Researcher: The target is a bacterial nucleotidyltransferase, with this sequence: MQPDQRDAALLWDMVKYSRLIGQITQDVAYAHYLKDRKLQLAVERAVEVVGEAARHVSPAFKEAHPEIPWRGIIAQRNVLAHEYGEINQDRLWMVVTERIPKLLEFLDRLELPPKPTDAET

The starting minibinder is: MIEEIKSLLDEMAALAEDFSDAEKKEIQKKIEEIDKKLAEGDFDDLLKAVFSLFFFIIDNGGDAKELVKLYDRLIKVVKKLQKAESASQ

Structure prediction before any mutation:
Amino acid sequence: MQPDQRDAALLWDMVKYSRLIGQITQDVAYAHYLKDRKLQLAVERAVEVVGEAARHVSPAFKEAHPEIPWRGIIAQRNVLAHEYGEINQDRLWMVVTERIPKLLEFLDRLELPPKPTDAET
Amino acid sequence: MIEEIKSLLDEMAALAEDFSDAEKKEIQKKIEEIDKKLAEGDFDDLLKAVFSLFFFIIDNGGDAKELVKLYDRLIKVVKKLQKAESASQ
Repeated sequence: MQPDQRDAALLWDMVKYSRLIGQITQDVAYAHYLKDRKLQLAVERAVEVVGEAARHVSPAFKEAHPEIPWRGIIAQRNVLAHEYGEINQDRLWMVVTERIPKLLEFLDRLELPPKPTDAET
Repeated sequence: MIEEIKSLLDEMAALAEDFSDAEKKEIQKKIEEIDKKLAEGDFDDLLKAVFSLFFFIIDNGGDAKELVKLYDRLIKVVKKLQKAESASQ
């Protein structure tokens, strides 16, 4: 039900970077995205962070939240993070436009504790 | 090109052969949606429908390595068909 402190931090990273992806691609046409290497790199890194955070979320939390497509989020990261730098921008853009918004909807429904680092100043 | 698309869809479904009956029904429903978009010539929605099938299989335990190969071939054929139809205008 409630995530522990470690899972909460990972879930907040997933929220943070999923929101960042939405923000930096808002109102961006695909044709522009294909020509904007700086934006491509930012999206690539943000999606990688989401996948890595998802991989570390505890099995118990994942079992409690099957509405989140954990396998796909983690597998997506593996394909996009190939060591040869071979990133399929068509597939990445489909992830950005078709999957990231839905993931945010699921994450926004979670009752997450406040971010621990922001509360300790 | 249509026959190749349908053959690739069959190969993708074959990777989910040991899925539950409910999951296999959903795969066939998604393939029917793809067939409909293909017949209508709605290539933007066709690409989205192919992507939806691809990730449904991934999400439910399909082998991502083999599925990516099939998906990439399928998208290439769909885009080739789209270009051929655009060139007639």

Modeller: All structures and binding outcomes here are computed predictions, so experiments might show something different.

Researcher: The first round is V68F, in binder helix 4, where the valine rests against target V79. How does the variant stack up against the starting design?

Modeller: Ahead of it in predicted binding, so it becomes the reference, the design we build on. The ring keeps target V79 and reaches A75, Q76 and R91, probably filling space that valine leaves empty. Binder F54 also gains target R91, although binder F55 loses target Q76 and binder D72 comes near the like-charged target E83.

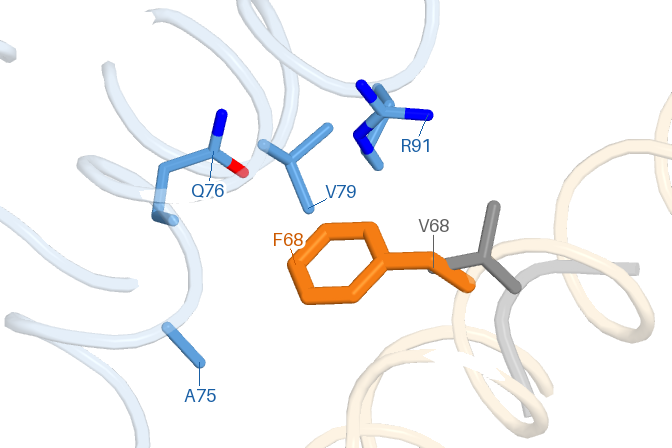
V68F, with the old side chain gray, the new one orange, and target A75, Q76, V79 and R91 blue. Throughout, dashed lines are the polar contacts of just the one model drawn; the text follows the consensus of the predictions, so the two can differ.

Researcher: Next come L47K and Y71F. Binder L47, in helix 3, grazes target M94, and Y71, in helix 4, lies against target R91. Is the pair favourable?

Modeller: No, it is predicted to be unfavourable. K47 meets M94 and F71 keeps R91, but binder K48, F54 and F68 lose their packing with target M94, R91 and Q76, respectively. Either replacement could be loosening the fit.

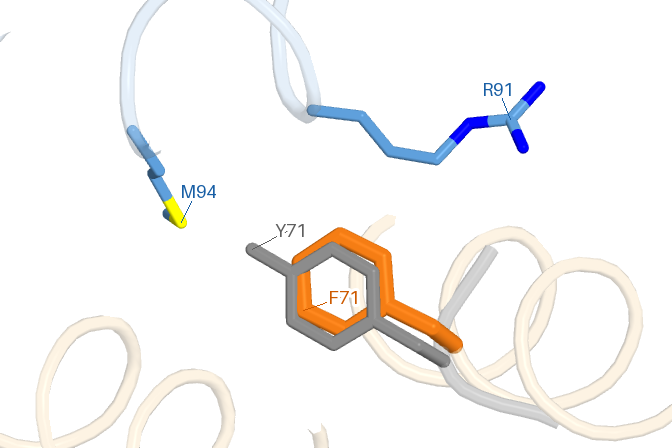
Y71F beside target R91 and M94.

Researcher: Would Y71F alone, at that contact with target R91, bind less well than the reference?

Modeller: Yes, far less well in the prediction, with no reliable placement on the target. Only a hydroxyl is removed, so it appears to matter, though the contacts show no hydrogen bond for it and don't explain the milder loss alongside L47K.

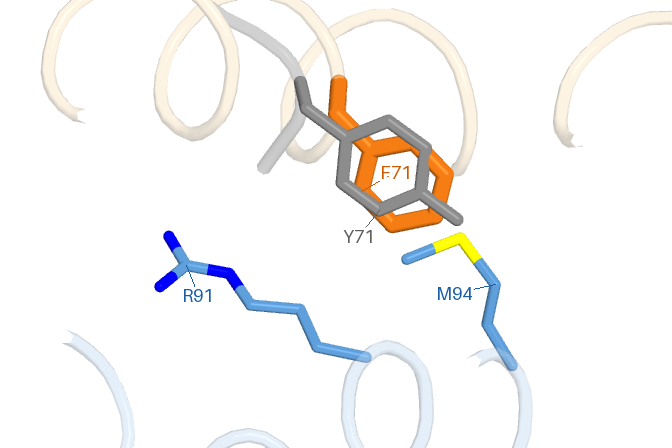
Y71F with target R91 and M94.

Researcher: Binder F51, in helix 3, sits against target M94, V95, E98 and R99, while binder K79, in helix 4, forms a salt bridge with target D90. Is F51V with K79F neutral?

Modeller: No, it is predicted to be very detrimental, and no convincing complex emerges. Valine probably covers too little of that patch, and phenylalanine cannot form the salt bridge, but their effects can't be separated.

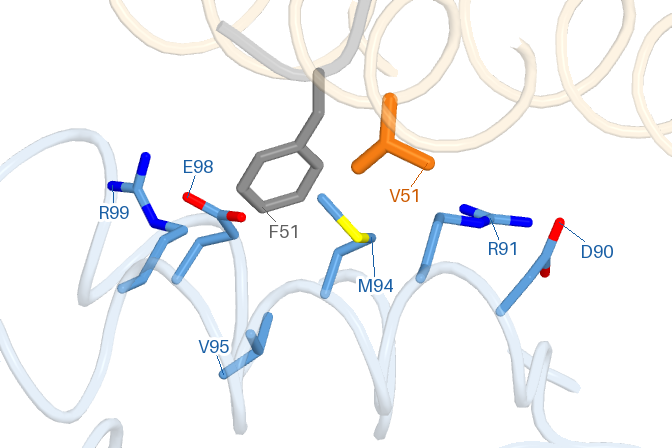
F51V among target M94, V95, E98 and R99.

Researcher: Binder D59, in helix 3, hydrogen-bonds to the backbone of target G72 and pairs with R99. Combining D59Q with Y71E, at the target R91 contact, would impair recognition. True?

Modeller: True, predicted recognition suffers badly, leaving the binding geometry uncertain. Losing the salt bridge, the aromatic ring or both may be responsible. Offering the arginine an opposite charge does not rescue this pair.

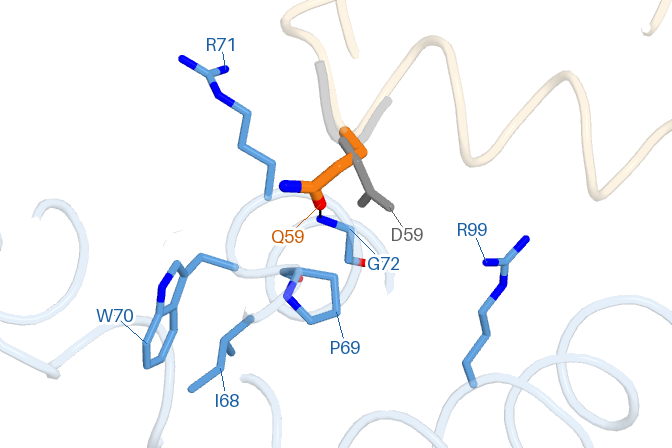
D59Q near target P69, R71, G72 and R99.

Researcher: Now F51V, on the patch around target M94, comes with G61R, at a binder loop glycine that brushes target R71. How does this compare with the reference?

Modeller: Far behind it, as modelled, with no dependable pose. Both F51V variants fare badly, which casts suspicion on losing the ring. Still, G61R could hurt by restricting the loop or repelling target R71.

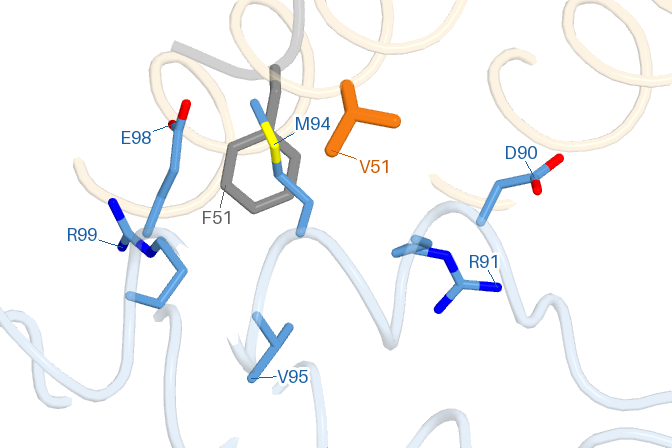
F51V facing target M94, V95, E98 and R99.

Researcher: Binder F54, in helix 3, leans on target R91. Is F54K favourable together with G61N, at the loop position near target R71?

Modeller: No, the prediction is strongly unfavourable, and the binder finds no clear seat. Lysine may repel R91, or the loop may need backbone angles that come easily only to glycine.

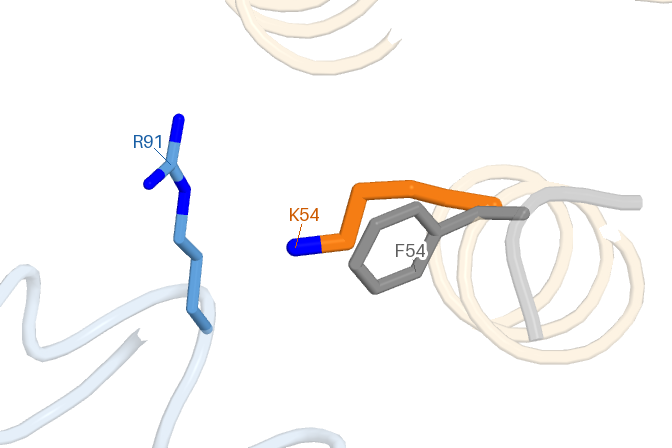
F54K beside target R91.

Researcher: Binder I58, in helix 3, lightly touches target R71, G72 and A75. Binder D72, in helix 4, hydrogen-bonds to target N88 and pairs with R91, close to E83. Would I58V with D72E bind less well?

Modeller: Yes, predicted binding is far poorer, without a trustworthy arrangement. Both replacements are conservative, but length may matter: glutamate could overshoot its polar partners, while valine could fall short of the surface.

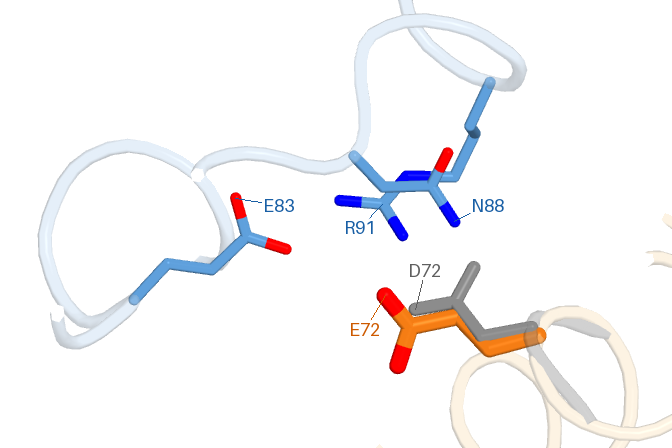
D72E laid onto the earlier design's pose, with target E83, N88 and R91.

Researcher: Is Y71F with D72N neutral? Both original binder residues contact target R91.

Modeller: No, it is computed to be highly detrimental, with no settled complex. Asparagine would ease repulsion from target E83 but forfeit the salt bridge. Since Y71F alone already does great harm, this says little about D72N.

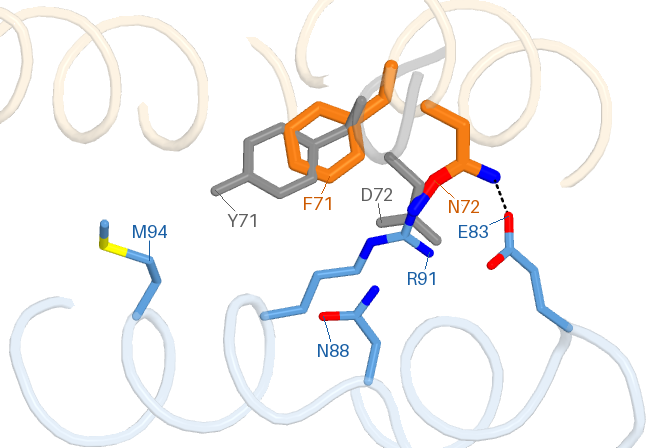
D72N and Y71F with target E83, N88, R91 and M94.

Researcher: Binder F55, in helix 3, touches target G72, V95 and R99. F55Y would impair recognition. True?

Modeller: True, according to the prediction. Tyrosine keeps those contacts and adds a hydrogen bond to target Q76, yet does worse. Perhaps that bond fails to repay the cost of stripping water from the hydroxyl. The reference still carries only V68F.

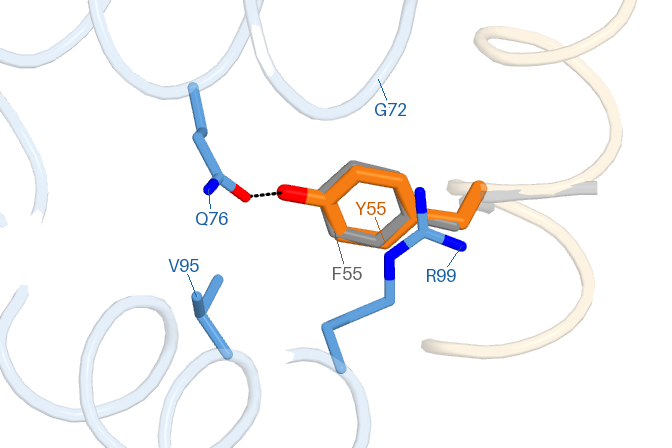
F55Y among target G72, Q76, V95 and R99.

Researcher: This round pairs D59N with E85Y. Binder D59 engages target G72 and R99, while E85, in helix 4, has no steady target contact. Where does the variant stand?

Modeller: Ahead in predicted binding, and both replacements enter the reference. N59 gives up the salt bridge but packs against target P69 and G72 and hydrogen-bonds to the backbone of R71 and G72. Binder F55 trades target V95 for P69. An amide can both donate and accept hydrogen bonds, which may suit this exposed backbone. Y85 makes no lasting contact, so D59N is the likelier contributor, though it isn't isolated.

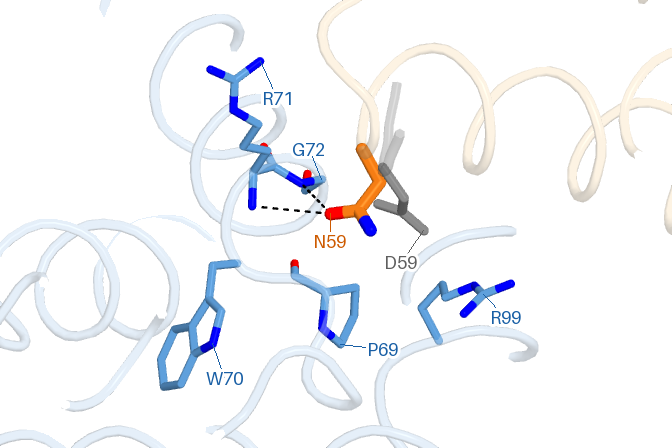
D59N with target P69, W70, R71, G72 and R99.

Researcher: Binder F55 now rests on target P69, G72 and R99. Is F55L favourable?

Modeller: No, it is predicted to be very unfavourable, and the binder can't be placed with confidence. Leucine is also hydrophobic, so the site seems to need the reach or flat face of the ring.

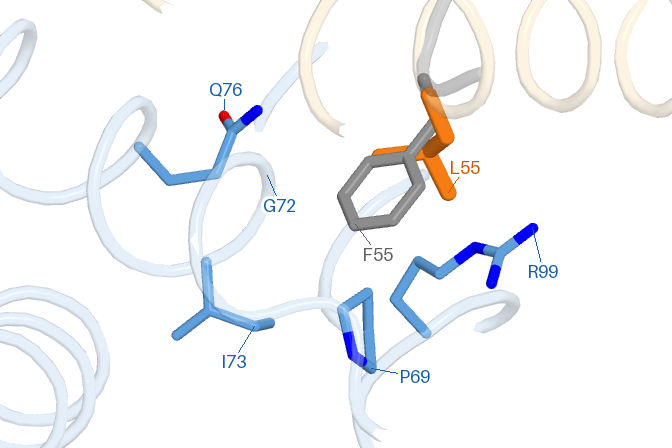
F55L laid onto the earlier design's pose, near target P69, G72 and R99.

Researcher: Would Y71F, again at the target R91 contact, weaken binding in this updated reference?

Modeller: Yes, the modelled loss is again large, with no credible pose. The apparent need for the hydroxyl persists with N59 and Y85 present.

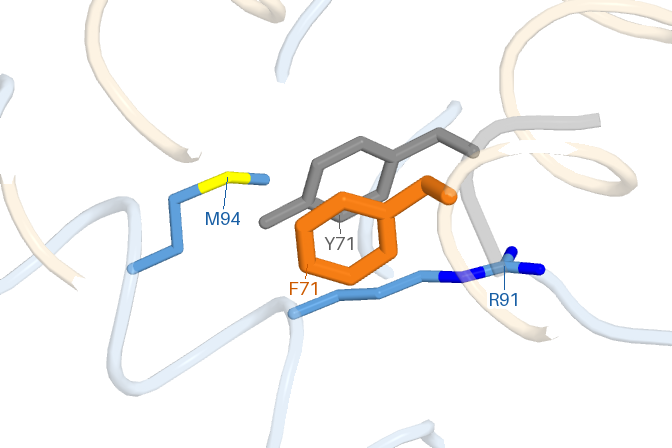
Y71F next to target R91 and M94.

Researcher: Neither binder I5, in helix 1, nor A64, in helix 4, touches the target consistently. Is I5L with A64E neutral?

Modeller: No, it is predicted to be severely detrimental, leaving no well-defined complex. The contacts don't explain this. Altered packing within the binder is one possibility.

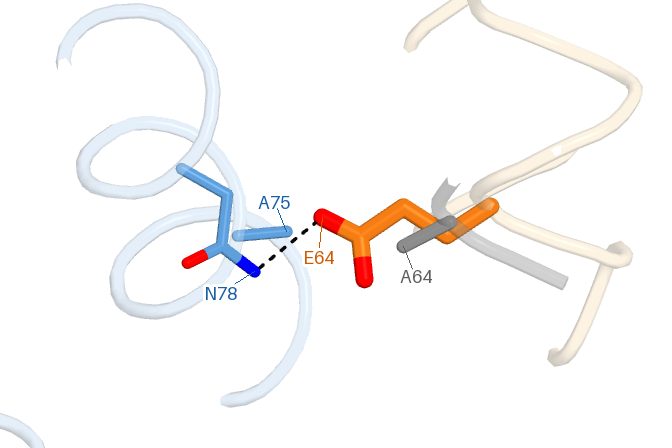
A64E near target A75 and N78.

Researcher: F54D replaces the binder ring lying against target R91. That would impair recognition. True?

Modeller: Not true; predicted recognition stays about steady, and the reference keeps F54. D54 forms a salt bridge with R91 while binder D72 loses its own. Binder F51 gains target R91, and binder A64 and K65 reach target Y84, but binder N59 and F68 lose packing with target G72 and Q76, respectively. The gains and losses seem to cancel.

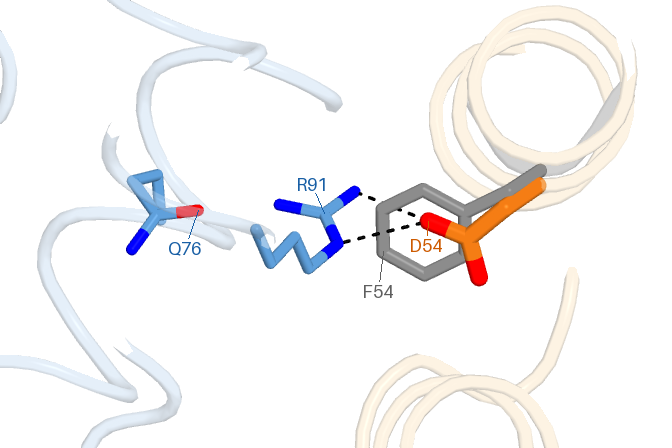
F54D with target Q76 and R91.

Researcher: A64E now comes with R73E, both at binder helix 4 positions without steady target contacts. How does that stack up against the reference?

Modeller: Ahead of it, by prediction, and both are carried forward. E64 packs against target A75 and hydrogen-bonds to N78, plausibly because it reaches farther than alanine. E73 has no stable target partner but could help through overall charge. This points to I5L as the earlier problem, although A64E is never seen alone.

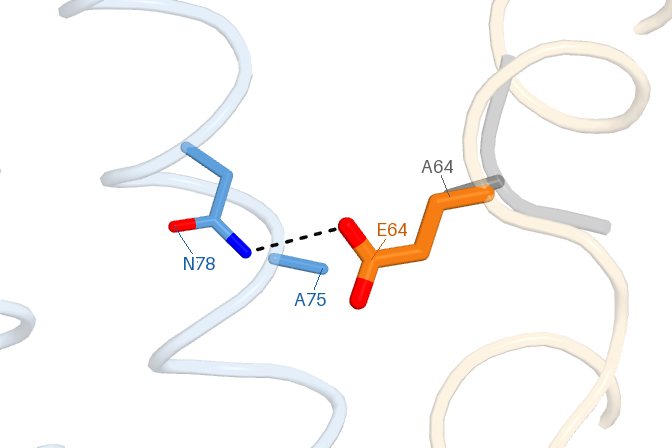
A64E alongside target A75 and N78.

Researcher: Is F55Y with E64Y favourable? Binder F55 touches target P69, G72 and R99, and binder E64 has those contacts with A75 and N78.

Modeller: No, it is strongly unfavourable in the prediction. Y55 keeps its packing partners, and Y64 keeps A75 but loses the N78 hydrogen bond. Binder N59 also stops packing against target G72. The lost bond may compound the penalty seen earlier for F55Y.

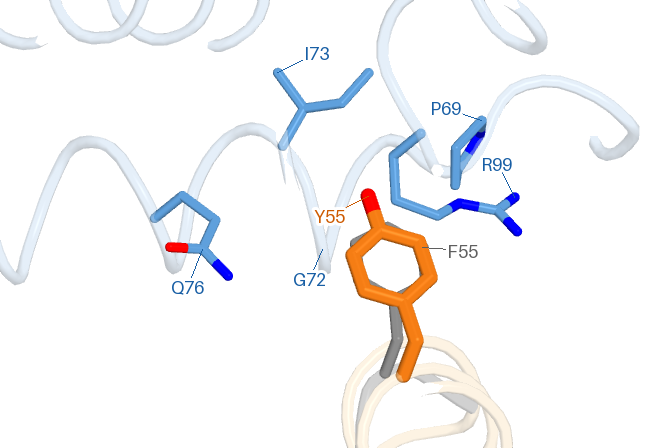
F55Y near target P69, G72, Q76 and R99.

Researcher: Which design is best overall?

Modeller: The one carrying D59N, A64E, V68F, R73E and E85Y, with a confidently modelled interface and far better predicted binding than the start: MIEEIKSLLDEMAALAEDFSDAEKKEIQKKIEEIDKKLAEGDFDDLLKAVFSLFFFIINNGGDEKELFKLYDELIKVVKKLQKAYSASQ

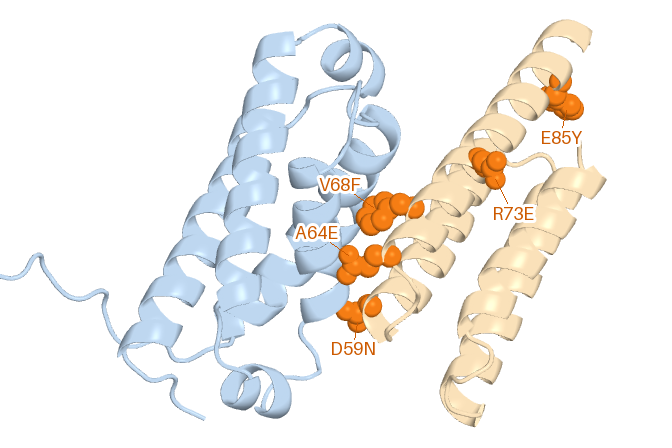
The final complex, with the target pale blue, the binder pale orange and side chains that differ from the start as orange spheres.

Researcher: What does this target want from a binder?

Modeller: The predictions favour aromatic packing from binder helices 3 and 4: F51 against target M94, V95, E98 and R99; F55 against target P69, G72 and R99; F68 against target A75, Q76, V79 and R91; and Y71 against target R91. Binder K48 and I58 add packing with target E98 and A75, respectively.

Around these, they favour well-matched polar groups: an amide at binder 59 for the target R71 and G72 backbone, glutamate at 64 for target N78, aspartate at 72 for target N88 and R91, and lysine at 79 for target D90 and Y30. These preferences, like that for F51, rest on paired replacements and are less certain.

On the binder, position 54 tolerates aspartate, but the predictions argue against removing the hydroxyl at 71 or putting tyrosine or leucine at 55. More tentatively, they discourage shrinking 51, placing lysine at 54, lengthening 72 and replacing the loop glycine at 61.